How does a small helical protein grip a surface where positively charged arginines sit among aromatic rings? Charges need partners to repay the water they lose, while rings need close packing. That is the problem posed by our target, a PadR family transcriptional regulator from Cystobacterineae.

Here is the target: MSTINVPPPRGSLLQGTLDLLILRILALGSHHGHGIAMAIQARSGDTLLVDHGSLYPALQRLESRGWISGAWGISDNGRRARFYSLTAAGRRQFAVERGRWNRLVESIARVMEPNSTPEKA

And here is the starting binder, with 69 residues in three helices: SRDRERARRFLDFLQEHADEAESNPGLERAWAQASAATEFFLRQSGENQRRALRDLIRARRRYERRRAA

Backbone model:
């Protein structure tokens, strides 16, 4: 089981990492809900498995905040689907949240650096 | 498998009733969730498939309740 429910960095307006990943996928283009999940999995090298039970609550939160919007469309399979796109507000918020997250990840990576040798006896 | 056959039939049902959902905002969200859960389940295998099936069943129940109301 893959869990993407990591607490957000201090000051973030997101509920967790899944929200950030959704915004990232939608910054690359519109997707229906299934497509968002598959894109996250594929881009992570199949190491992040998006729990569908978490996906739709996250989409609903982002939509209620006005950062994404939905519209009906036709998927590549010819099926009716509801597609999501970033709004202008969503693009601005994604940039802020990406910066906060990147700083956190870089800080953690420095601590975990295998060759930033601790001085010891 | 029987669960995959059921899921495919449910996906067909959802497609046949998409116009109903589009014209009803309360049903529209449940339809989208059920559709996505079904498509997601059909692409899963192994241990992920069991979790995806549970989510599909919950989404289907919600959709059917909203549709009946």
């Amino acid at each position: 089981m893959s869990t993407i429910n990591v607490p957000p960095p201090r000051g973030s307006l997101l509920q967790g990492t899944l929200d950030l990943l959704i915004l990232r996928i939608l910054a690359l283009g519109s997707h229906h809900g299934h497509g968002i999940a598959m894109a996250i999995q594929a881009r992570s090298g199949d190491t992040l498995l998006v729990d569908h039970g978490s996906l739709y609550p996250a989409l609903q939160r982002l939509e209620s905040r006005g950062w994404i919007s939905g519209a009906w469309g036709i998927s590549d399979n010819g099926r009716r689907a509801r597609f999501y796109s970033l709004t202008a507000a969503g693009r601005r918020q994604f940039a802020v949240e990406r910066g906060r997250w990147n700083r956190l990840v870089e800080s953690i990576a420095r601590v975990m650096e295998p060759n930033s040798t601790p001085e010891k006896a | 498998s029987r669960d995959r056959e059921r899921a495919r039939r449910f996906l067909d049902f959802l497609q046949e009733h998409a116009d109903e959902a589009e014209s009803n905002p309360g049903l529209e969200r449940a339809w989208a969730q059920a559709s996505a859960a079904t498509e997601f389940f059909l692409r899963q295998s192994g241990e992920n498939q069991r979790r995806a099936l549970r989510d599909l069943i919950r989404a289907r129940r919600r959709y059917e309740r909203r549709r009946a109301a």

All structures are computed, and every effect on binding is judged from them rather than measured. Edits are always in the binder, and the residues they touch are the target's.

We begin with E to D at position 22, E to R at 28 and F to Q at 40. Both glutamates touch W72, and they form salt bridges with R80 and R82 respectively; F40 lies against the target's A37, M38 and H52. Our model estimates that these edits greatly diminish binding. No reliable pose emerges, perhaps because several anchors change together.

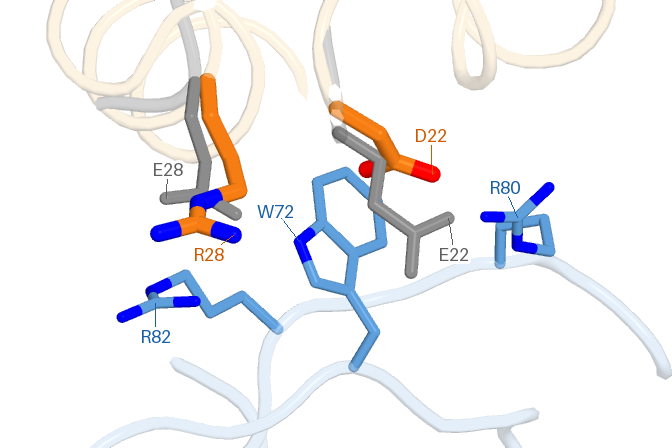
E to D at 22 and E to R at 28, overlaid on the earlier pose near W72, R80 and R82, with old side chains gray, new ones orange and target residues blue. These views use one predicted model apiece and draw its polar contacts as dashes; the text goes by what most predictions agree on, which may be fewer bonds.

Next come A to Y at position 32 and A to S at 37, where the alanines touch R82 and H52 respectively. This mutant is predicted to bind less tightly than the current lead, our starting design. The tyrosine reaches Y56 and R82, but the serine only grazes H52, and the binder's E28 loses its salt bridge, suggesting that the ring crowds R82.

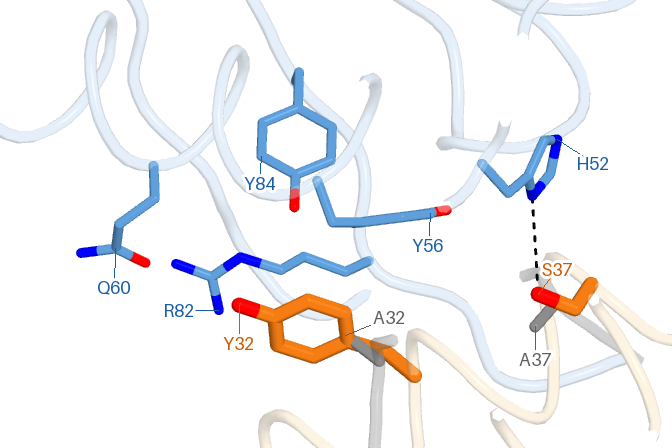
A to Y at 32 and A to S at 37, near H52, Y56 and R82.

Now take A to F at position 36, which touches Y56, and F to M at 40, beside M38 and H52. Carrying these, the binder is impaired in predicted binding. F36 reaches G33, H34, H52, L55 and Y56, while M40 merely brushes its neighbours. Added contacts may not make up for a lost ring.

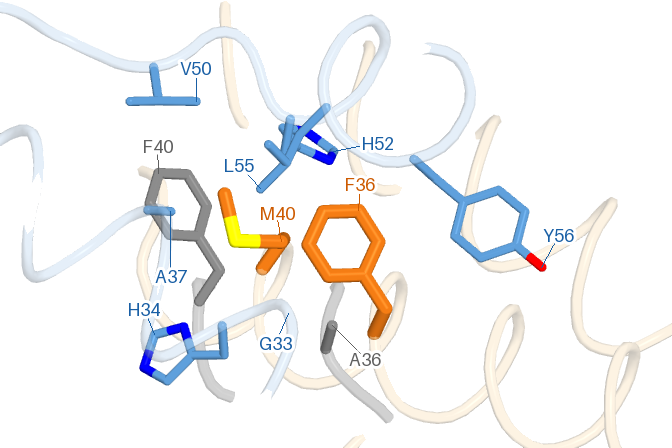
A to F at 36 and F to M at 40, near H34, H52 and Y56.

Consider E to R at position 39, R to K at 43 and E to D at 47. E39 pairs with R79, both it and R43 touch H34, and E47 has no steady partner. What this mutant does to predicted binding is reduce it sharply. The pose becomes uncertain, plausibly because R39 would repel R79.

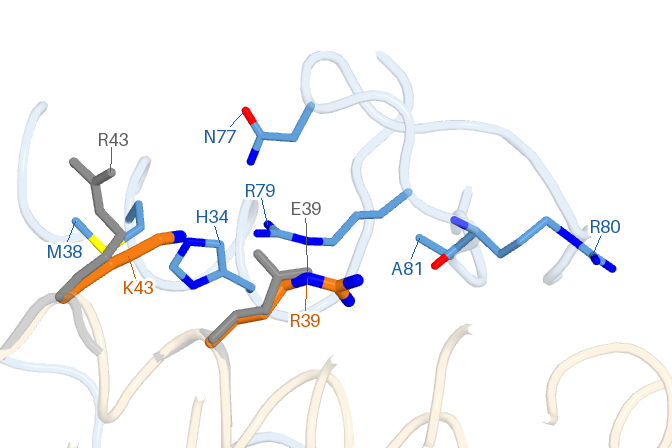
E to R at 39 and R to K at 43, overlaid on the earlier pose near H34 and R79.

We try E to R at position 22, E to Q at 28 and N to R at 48. The glutamates flank W72, and N48 grazes L49. In the prediction, this appears highly detrimental. No dependable complex forms, and losing the bridges to both R80 and R82 could explain it.

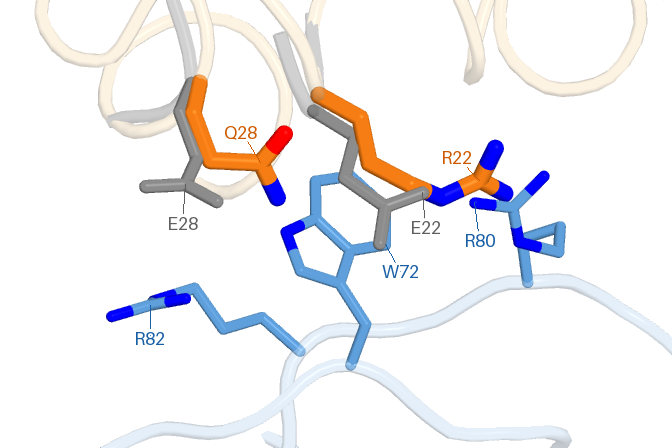
E to Q at 28 and E to R at 22, overlaid on the earlier pose near W72, R80 and R82.

Then come D to S at position 19, E to D at 22 and E to Y at 39. The first two residues pair with R80, the third with R79. We estimate much diminished binding. The model cannot place this mutant, possibly because too little acid reaches those arginines.

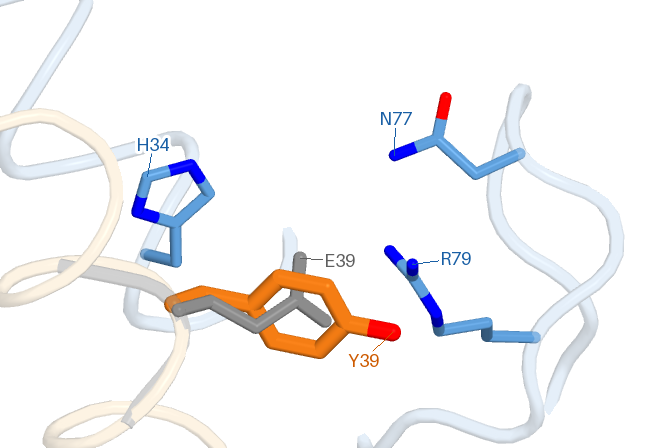
E to Y at 39, overlaid on the earlier pose near H34 and R79.

Here are A to F at position 18, E to M at 22 and E to N at 28, all residues that lie against R80 or W72. Following these edits, the binder should bind far less tightly, by our prediction. With no trustworthy pose, added bulk and lost charge both remain suspects.

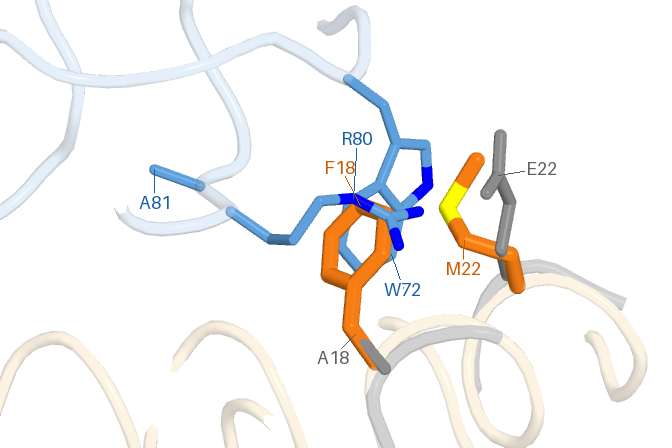
A to F at 18 and E to M at 22, overlaid on the earlier pose near W72 and R80.

The partners of R80 and R82 now change by themselves: E to Q at position 22 and E to K at 28. This mutant is severely impaired in computed binding and finds no settled pose. The glutamate pair seems to matter, though we cannot divide the blame.

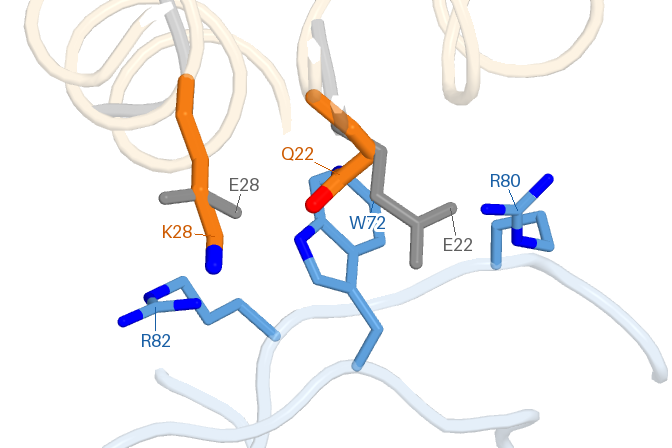
E to K at 28 and E to Q at 22, overlaid on the earlier pose near W72, R80 and R82.

Take A to P at position 32, against R82, and F to W at 40, against the target's A37, M38 and H52. The predicted effect is to reduce binding. The pose shifts: P32 touches W72 and R82, W40 keeps only H52, and the binder's E28 leaves W72 as its L11 leaves R79. Proline may distort the second helix, or tryptophan may fit poorly.

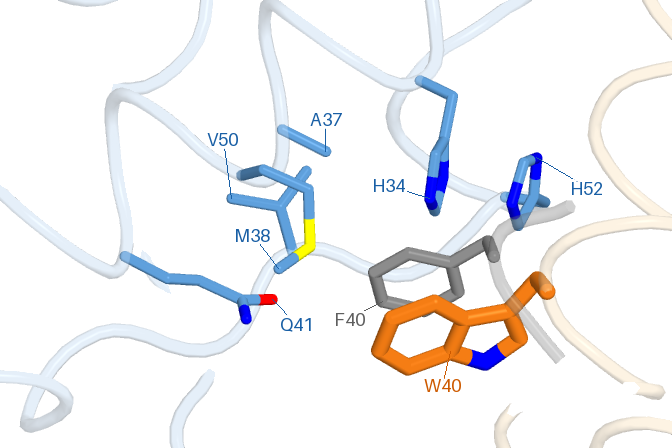
F to W at 40, near the target's A37, M38 and H52.

We pair E to R at position 22, beside W72 and R80, with A to L at 37, against H52. These edits appear strongly detrimental to modelled binding. No convincing pose remains; leucine may be too large for the space by H52.

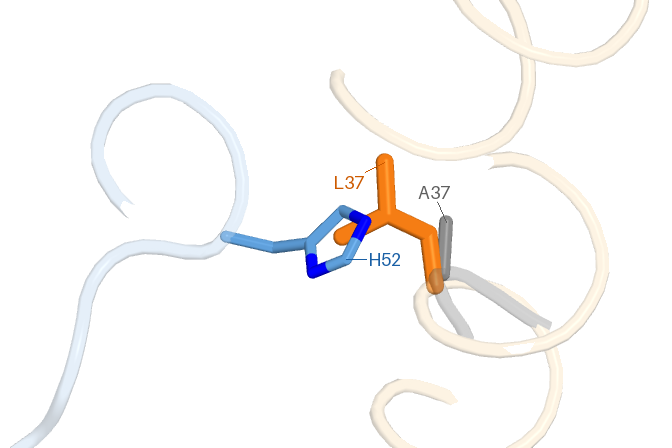
A to L at 37, overlaid on the earlier pose near H52.

Now come E to K at position 22, R to F at 29 and R to H at 43. The old residues touch W72 and R80, Q60, and H34 respectively. Our model estimates boosted binding, and this mutant becomes the current lead. K22 stays on W72 without the salt bridge, so that bridge is dispensable here. H43 keeps H34, and F29 adds Y56 to Q60. Aromatic packing and fewer arginines facing a positive surface may help, though no edit is isolated.

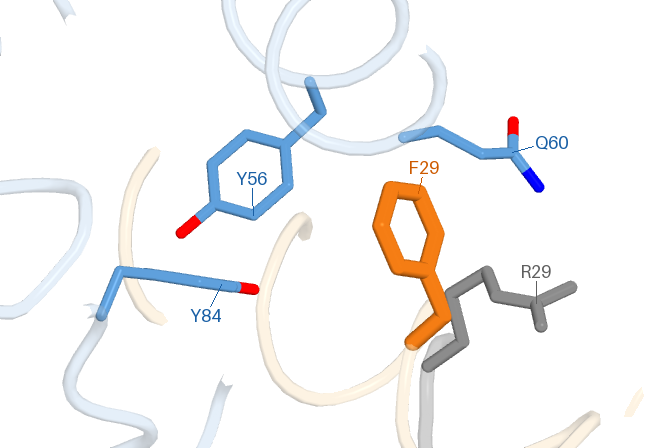
R to F at 29, near Y56 and Q60.

On that background we make A to S at position 36, which now touches G33, H34 and Y56, and E to P at 47, in a loop without steady target contact. The binder is expected to bind much more tightly, and both edits join the current lead. S36 hydrogen-bonds to the H34 backbone and, through side chain and backbone, to H52, while the binder's H43 leaves H34. A small hydroxyl probably satisfies polar groups in this tight spot, although P47 might also stiffen the loop.

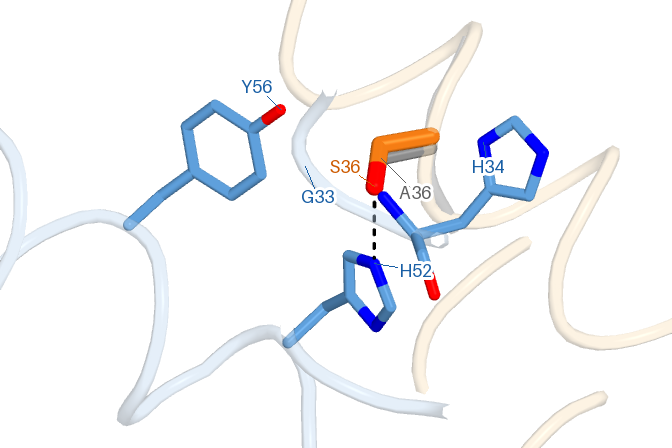
A to S at 36, near G33, H34, H52 and Y56.

Next are L to I at position 11, E to R at 28 and H to Y at 43. L11 touches R79, E28 bonds to W72 and R82, and H43 now rests on M38. Against the current lead, predicted binding is impaired. All three keep their packing partners, but R28 loses both bonds and brings positive charge beside R82, the likeliest cost.

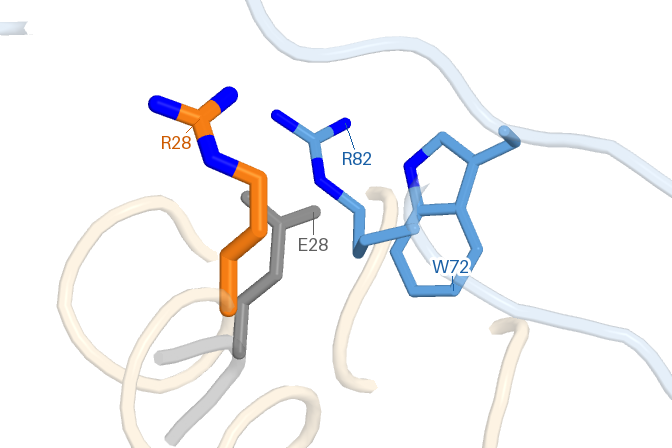
E to R at 28, near W72 and R82.

Consider E to S at position 39, N to W at 48 and D to N at 55. E39 pairs with R79, N48 touches L49, and D55 hydrogen-bonds to the H52 backbone, close to the target's D51. This mutant greatly reduces computed binding. Its pose is unresolved, and the missing bridge to R79 is again a candidate.

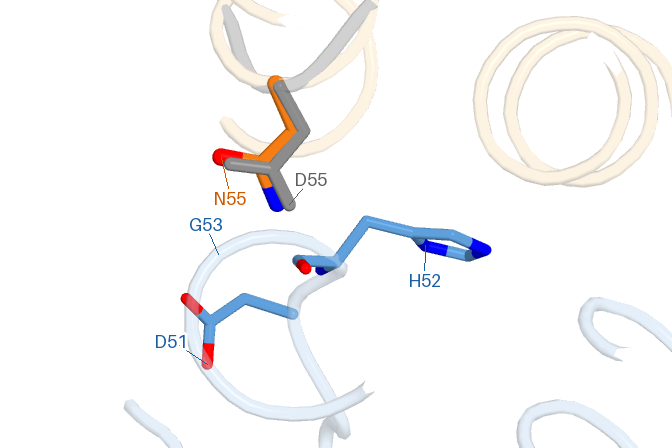
D to N at 55, overlaid on the earlier pose near D51 and H52.

We turn to A to S at position 37, F to Y at 40 and R to Y at 51. The first touches H52, the second H34 through M38 at the target's H34, A37 and M38 plus H52, and the third M1 and L49. These edits appear inconsequential for predicted binding, so the current lead stays. S37 and Y40 keep their partners while Y51 loses its own, suggesting that either ring suits 40 and that the contacts at 51 matter little.

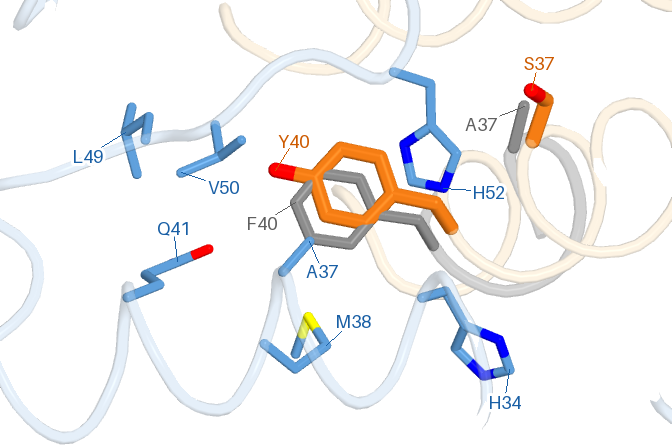
F to Y at 40 and A to S at 37, near H34, M38 and H52.

Then we have K to V at position 22, on W72 near R80, and F to S at 40, amid H34, M38 and H52. We estimate a steep fall in binding. V22 keeps W72, but the binder's A18 loses it, and S40 hardly reaches H34 or H52. The vacated ring space probably contributes.

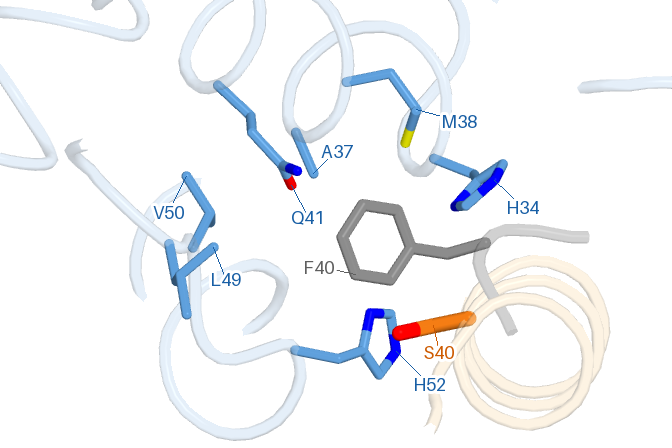
F to S at 40, near H34, M38 and H52.

Take D to N at position 19, F to A at 40 and D to A at 55. D19 pairs with R80, and the other two both touch H52. Following these edits, the binder is predicted to bind less tightly. N19 still hydrogen-bonds to R80, A40 retains only H52, and A55 loses the backbone bond. The binder's A37 also leaves H52, so looser packing there seems likely.

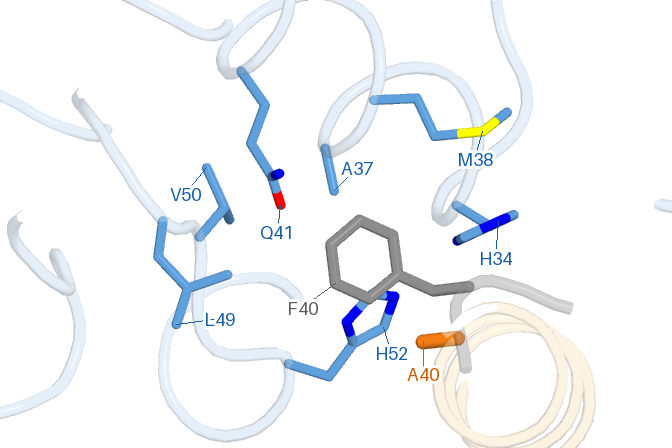
F to A at 40, near H34, M38 and H52.

Here are Q to Y at position 15 and E to A at 39. Both residues touch R79, and Q15 also hydrogen-bonds to the R80 backbone. Carrying these, the binder is heavily impaired in modelled binding. No clear pose survives, plausibly because two polar anchors go together.

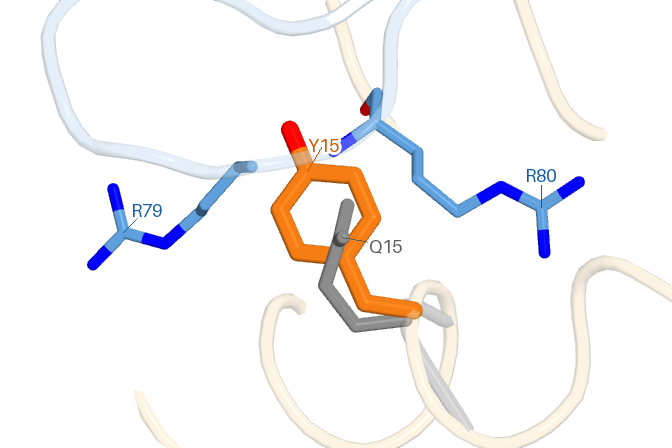
Q to Y at 15, overlaid on the earlier pose near R79 and R80.

Now take L to T at position 11, A to M at 32 and D to V at 55. L11 touches R79, A32 touches R82 and bonds to Y56 through its backbone, and D55 bonds to H52. This mutant sharply reduces predicted binding and cannot be placed reliably. Crowding at 32 would fit the tyrosine result, but the other edits may contribute.

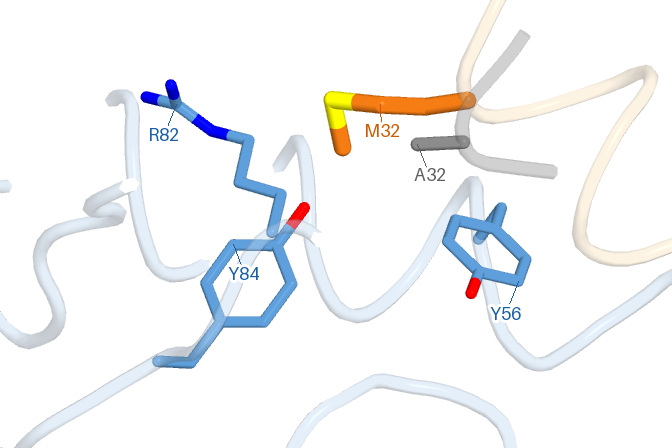
A to M at 32, near Y56 and R82.

The best design overall carries K22, F29, S36, H43 and P47. It is predicted to bind far better than the start, with a confidently modelled interface.

Its sequence is: SRDRERARRFLDFLQEHADEAKSNPGLEFAWAQASSATEFFLHQSGPNQRRALRDLIRARRRYERRRAA

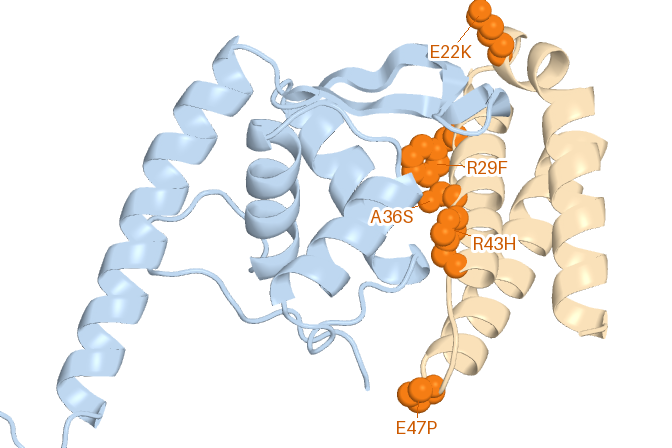
The whole final complex, with the target pale blue, the binder pale orange and side chains that differ from the start as orange spheres.

So what does this target want? Remembering that edits always came in groups, the predictions favor binder acids facing its arginines: E39 for R79, E28 for R82 and, less certainly, D19 for R80. Position 22 can do without one. They favor keeping Q15 and D55 for hydrogen bonds to the target's backbone, and L11 and W31 for packing on R79 and W72.

Along the second helix, they favor phenylalanine at 29 against Y56, alanine at 32, serine at 36 between H34 and H52, a small residue at 37, and phenylalanine or tyrosine at 40. Avoid positive charge at 28 or 39, bulk at 32, 36 or 37, proline at 32, and either tryptophan or a non-aromatic residue at 40.